Q: What surface does this nanobody cover on its target, the Microbacterium quinol monooxygenase YgiN?

Target: MIRTILTFDVPLDRIDSILDAYEREDILQRSMDEAGGVAADISVATDGSGRVLVTALWPDEAAYQRWVDNPFRAESNGRLGELMNGVVGVGQTFRVMSGAEG

Starting binder: QVQLVESGGGLVQAGGSLRLSCAASGFTDGIKIMAWYRQAPGKEREWVAAISYSTSDTRYADSVKGRFTISRDNAKNTVYLQMNSLKPEDTAVYYCNVLYDPRPNEFVLYWGQGTQVTVSA

A: It covers a stretch of helices and loops from target Val68 to Glu82, plus the strand around Gly89. Every structure and outcome here is computed, not measured. Numbering is sequential along each chain, not by an antibody scheme.

Q: What does swapping binder lysine 32 to arginine do? This CDR1 residue rests against target Val68.

A: The design ranks higher and becomes the current lead. Arginine keeps the same contact, so the gain has no evident explanation.

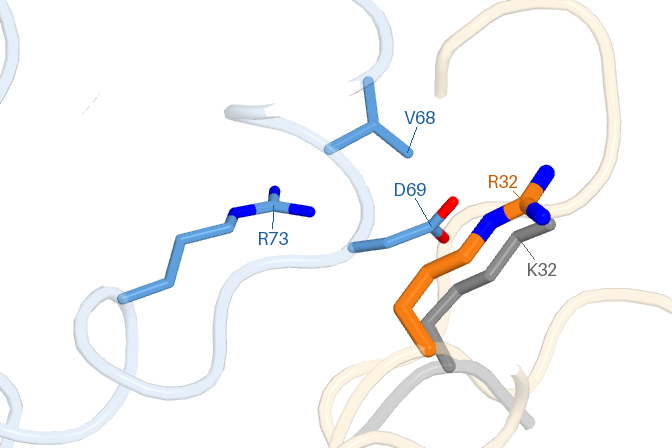
Lysine 32 to arginine (old side chain gray, new orange) beside target Val68, Asp69 and Arg73 (blue). These views use one predicted model apiece and draw its polar contacts as dashes; some don't hold up in repeat predictions, and the text doesn't count them.

Q: What about serine 52 to phenylalanine, glutamate 106 to isoleucine and leucine 109 to alanine? In CDR2, Ser52 hydrogen-bonds to target Asp69's backbone; the CDR3 pair touch target Val88 and Asn77, respectively.

A: Predicted binding is far worse, and no reliable pose emerges. Phenylalanine may crowd a small polar site, but no swap is isolated.

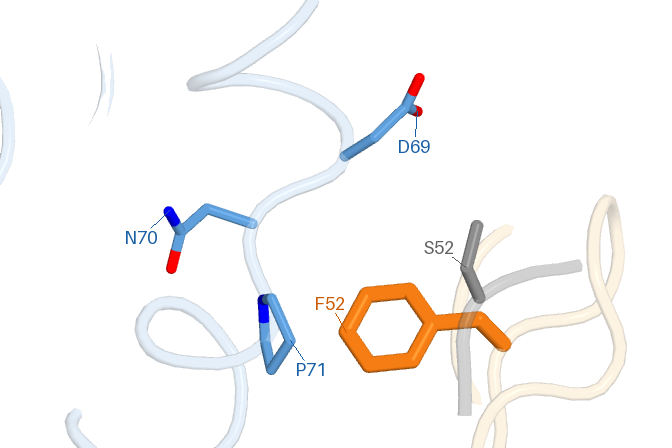
Serine 52 to phenylalanine near target Asp69 and Pro71.

Q: And serine 52 to arginine, serine 54 to arginine and threonine 55 to asparagine? Both serines hydrogen-bond to target Asp69, which Thr55 grazes.

A: This is expected to be a much weaker binder. Arg52 keeps the backbone bond and Arg54 forms a salt bridge with Asp69, but the pose shifts. Binder Arg32 leaves target Val68 and nears target Arg73, so repulsion may contribute.

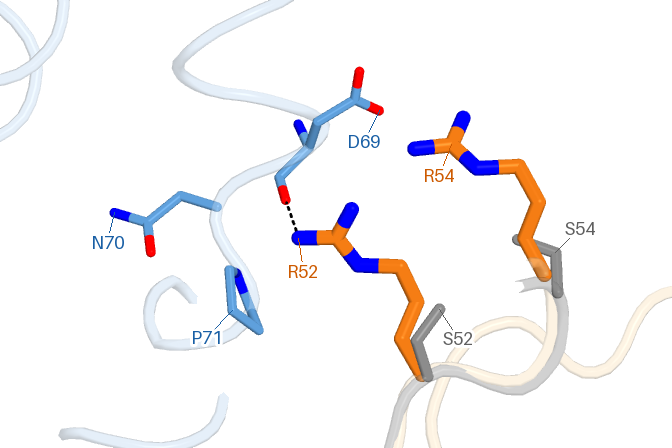
Serines 52 and 54 to arginine near target Asp69, with the old binder overlaid on the new pose.

Q: How about arginine 32 to tyrosine, threonine 58 to proline and arginine 59 to threonine? Arg32 contacts target Val68, and Thr58 brushes target Pro71. Arg59 lies against target Pro71 and Phe72, forming salt bridges with Glu34 and Glu75.

A: It ranks far lower. Of the three, only Thr59 keeps a steady contact, with Pro71. Losing both bridges is one plausible cause.

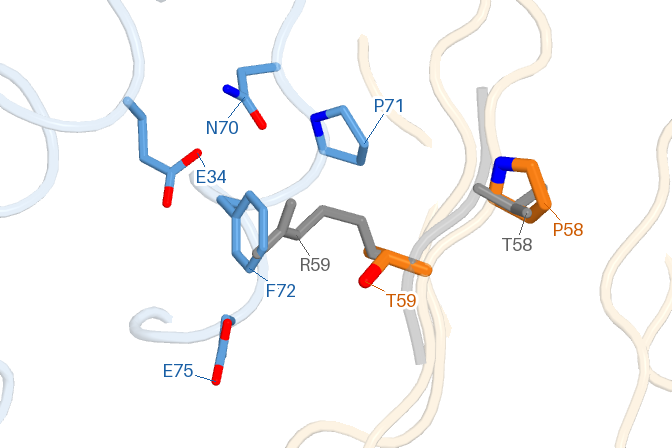
Arginine 59 to threonine and threonine 58 to proline near target Glu34, Pro71 and Glu75.

Q: Binder Ile33 sits against target Pro71. What follows from isoleucine 33 to asparagine?

A: The swap is expected to reduce affinity sharply. Asparagine bonds to target Asn70's backbone and touches Ala74, but leaves Pro71. The proline ring probably favors a nonpolar partner.

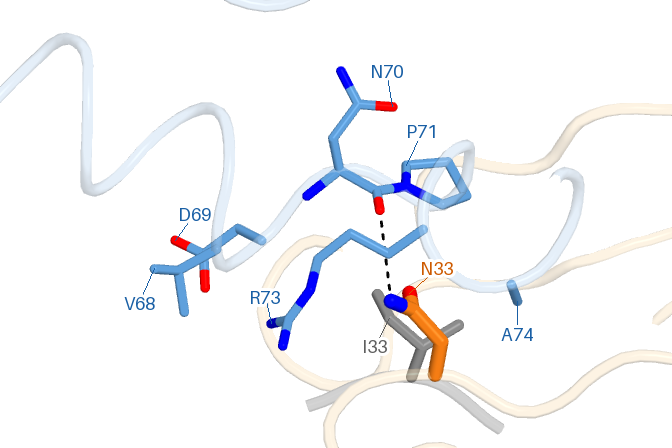
Isoleucine 33 to asparagine near target Asn70, Pro71 and Ala74.

Q: And leucine 109 to arginine, where the leucine leans on target Asn77?

A: By the score, it is far inferior. Arginine only skims target Asn77 and Arg73, and may be too long or repelled by Arg73.

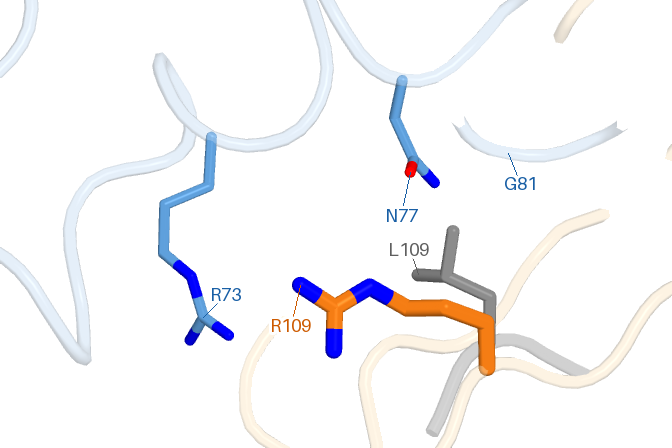
Leucine 109 to arginine near target Arg73 and Asn77.

Q: What of isoleucine 51 to valine, serine 52 to threonine and arginine 59 to leucine? Ile51 grazes target Pro71, Ser52 bonds to target Asp69, and Arg59 makes its two bridges.

A: The design is predicted to bind much worse, and its placement is uncertain. Leucine cannot form salt bridges, though the other swaps may also matter.

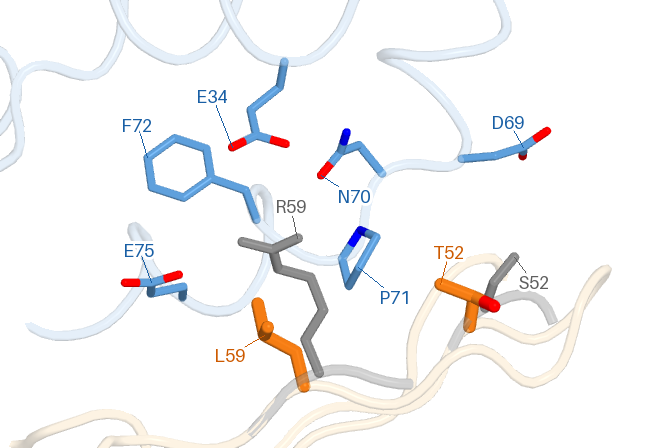
Arginine 59 to leucine and serine 52 to threonine near target Glu34, Asp69 and Glu75.

Q: How do glutamate 106 to aspartate, phenylalanine 107 to threonine and leucine 109 to asparagine fare? The old residues touch target Val88, Leu6 and Asn77, respectively, and Phe107 pairs backbones with target Gly89.

A: This is expected to be a stronger binder, and becomes the current lead. Asp106 hydrogen-bonds to target Gly91's backbone, Thr107 keeps the Gly89 pairing, and Asn109 bonds to Asn77. Short polar side chains may suit this exposed backbone, but the credit cannot be divided.

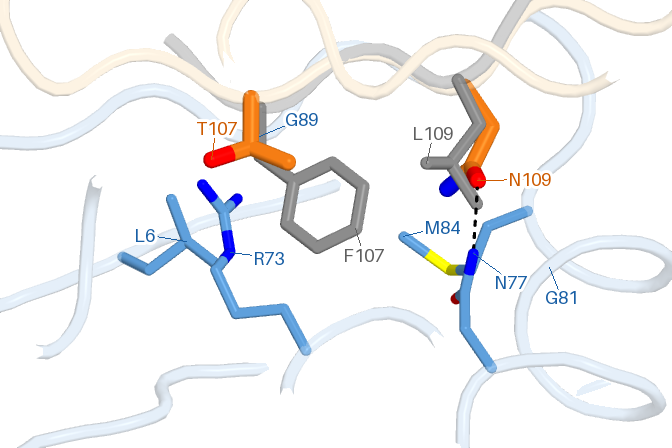
Phenylalanine 107 to threonine and leucine 109 to asparagine near target Leu6, Asn77 and Gly89.

Q: What about aspartate 101 to glutamate? This CDR3 residue hardly reaches target Val68.

A: It ranks higher and is carried forward as the current lead. Glutamate is equally peripheral, but binder Thr107 gains contacts with target Leu6 and Arg73, and binder Val108 with target Val87, while Asn109 loses its Asn77 bond. The benefit may be indirect, through loop positioning.

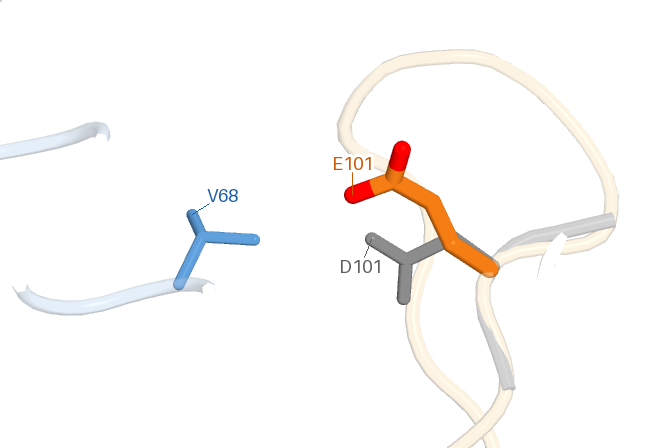
Aspartate 101 to glutamate near target Val68.

Q: And serine 56, asparagine 105 and threonine 107, each to glycine? Ser56 has no steady contact. Asn105 bonds to target Tyr64 and touches Gly91, while Thr107 engages target Leu6, Arg73 and Gly89.

A: Expected affinity is greatly reduced. Gly105 only brushes the target, and Gly107 loses even its backbone pairing. The glycines probably leave CDR3 too flexible.

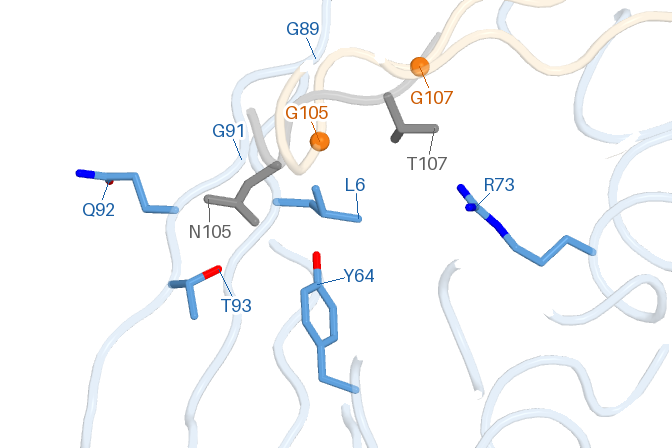
Asparagine 105 and threonine 107 to glycine near target Tyr64, Arg73 and Gly89.

Q: What happens with arginine 59 to valine alone, at the residue bridging target Glu34 and Glu75?

A: The design ranks far lower. Valine still contacts target Pro71 and Phe72 but makes neither bridge, suggesting that nonpolar contact is not enough here.

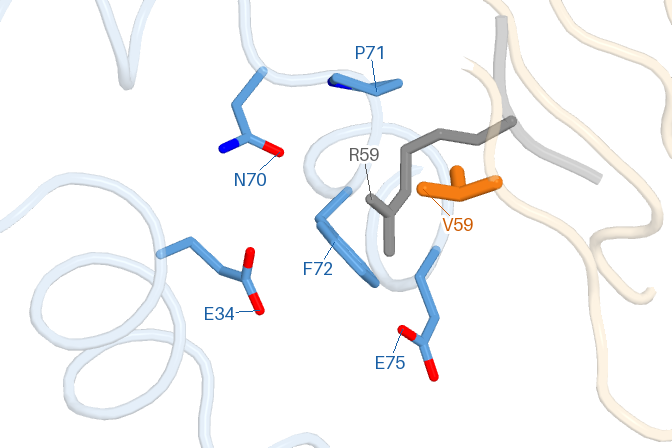
Arginine 59 to valine near target Glu34, Phe72 and Glu75.

Q: How about isoleucine 33 to lysine, leucine 99 to histidine and threonine 107 to alanine? Ile33 covers target Asp69 through Pro71, Leu99 lies on target Arg73 and Ala74, and Thr107 holds Leu6, Arg73 and Gly89.

A: A much weaker binder is expected, with no dependable pose. Putting polar groups at two nonpolar contacts is a possible cause.

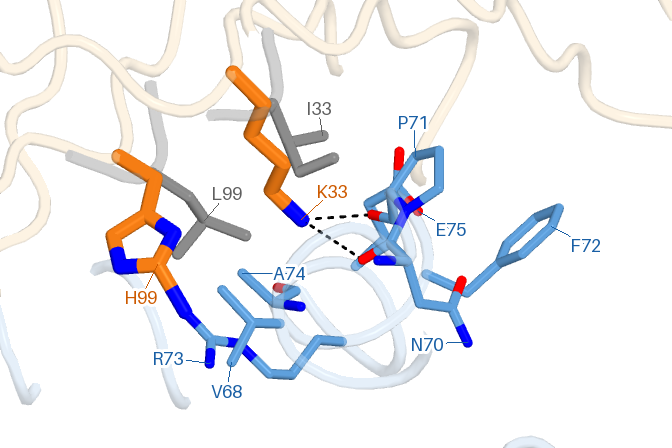
Isoleucine 33 to lysine and leucine 99 to histidine near target Pro71, Arg73 and Ala74.

Q: And serine 54 to alanine, where the serine hydrogen-bonds to target Asp69?

A: The ranking is about the same, so the current lead keeps serine. Alanine rests against Asp69 instead, suggesting that this bond is dispensable.

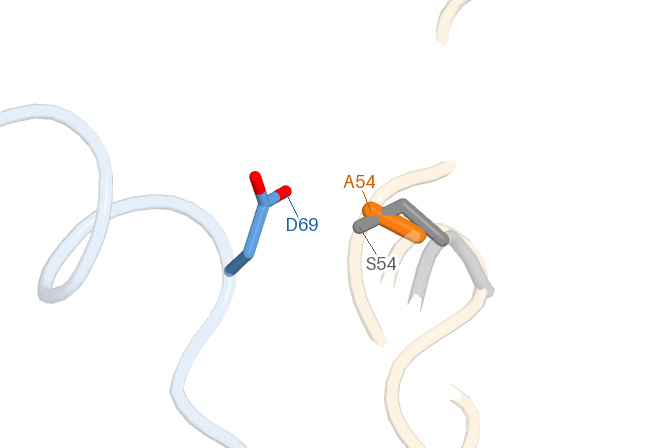
Serine 54 to alanine beside target Asp69.

Q: What about arginine 59 to lysine, leucine 99 to proline and tyrosine 110 to arginine? Arg59 bridges both target glutamates, Leu99 contacts target Arg73 and Ala74, and Tyr110 touches target Gly86.

A: The result is far inferior by the score. Lys59 bridges only Glu75 and approaches the like-charged target Arg30. Pro99 keeps leucine's contacts, but Arg110 finds no steady partner and CDR3 loses its bonds to target Tyr64 and Gly91. Any of these could contribute.

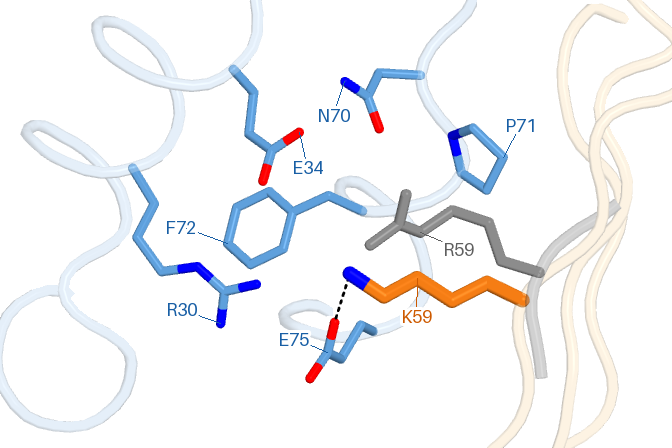
Arginine 59 to lysine near target Arg30, Glu34 and Glu75.

Q: And aspartate 106 to threonine, valine 108 to tryptophan and tyrosine 110 to threonine? Asp106 bonds to target Gly91, Val108 spans target Gly86 through Val88, and Tyr110 meets Gly86.

A: It is predicted to bind worse. Thr106 now pairs with Gly89, Trp108 pairs with Val87 and reaches target Met84, and binder Asn105 loses Tyr64 and Gly91. The loop seems to slide along the strand, perhaps accommodating the bulky ring.

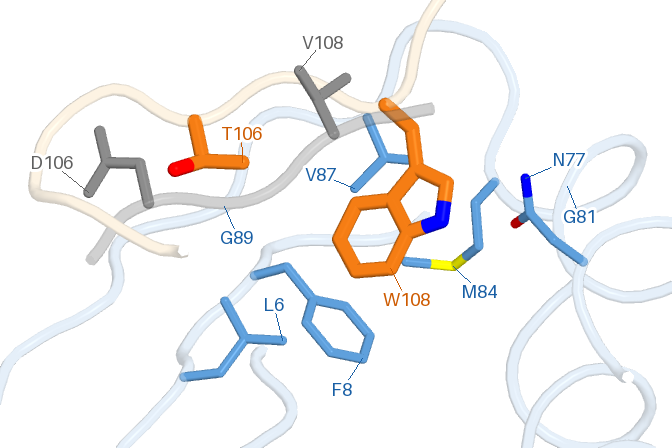
Valine 108 to tryptophan and aspartate 106 to threonine near target Met84, Val87 and Gly89.

Q: What does threonine 107 to glutamine do? Threonine touches target Leu6, bonds to Arg73 and pairs with Gly89.

A: Predicted binding is essentially unchanged, and the current lead stays. Glutamine keeps Leu6 and Gly89 but drops the Arg73 bond, which therefore seems optional.

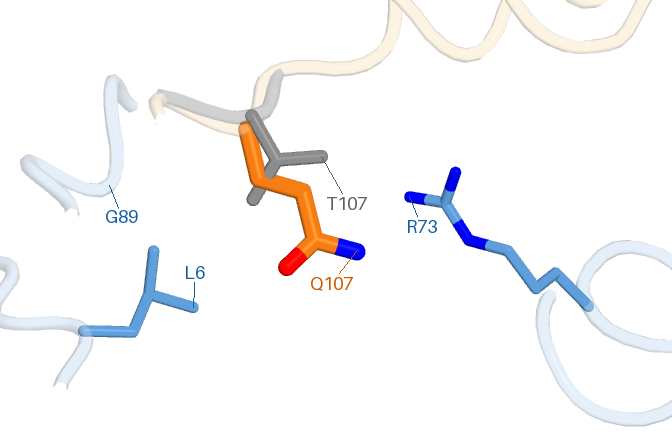
Threonine 107 to glutamine near target Leu6, Arg73 and Gly89.

Q: Which design comes out best overall?

A: The one carrying Arg32, Glu101, Asp106, Thr107 and Asn109. It ranks far higher than the start, with a confidently predicted interface.

Best design: QVQLVESGGGLVQAGGSLRLSCAASGFTDGIRIMAWYRQAPGKEREWVAAISYSTSDTRYADSVKGRFTISRDNAKNTVYLQMNSLKPEDTAVYYCNVLYEPRPNDTVNYWGQGTQVTVSA

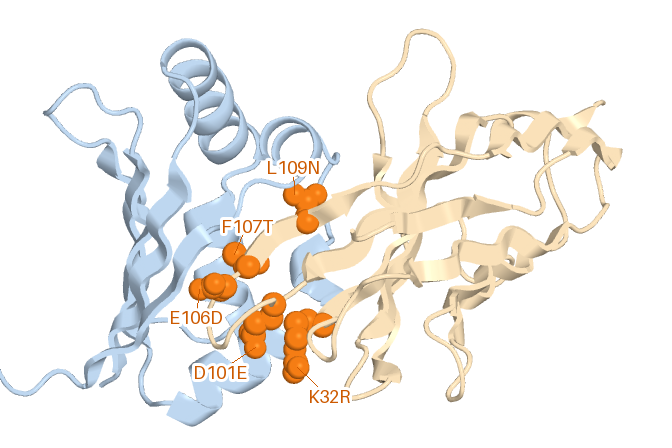
The final complex, target pale blue and binder pale orange, with changed side chains as orange spheres.

Q: What does this target want from a binder?

A: The predictions favor arginine at binder position 59, reaching target Glu34 and Glu75, and nonpolar Ile33 against target Pro71. Binder Arg32 suits target Val68 and Asp69, and glutamate is preferred at 101. Ser52 and Leu99 look worth keeping, though neither is changed alone.

In CDR3, they favor backbone pairing with target Gly89 and the short polar set Asp106, Thr107 and Asn109. Position 107 also accepts glutamine, and 54 accepts alanine. They disfavor replacing Arg59, a polar residue at 33 and arginine at 109. Less certainly, they argue against bulk at 52 or 108 and glycines along the CDR3 contact strand.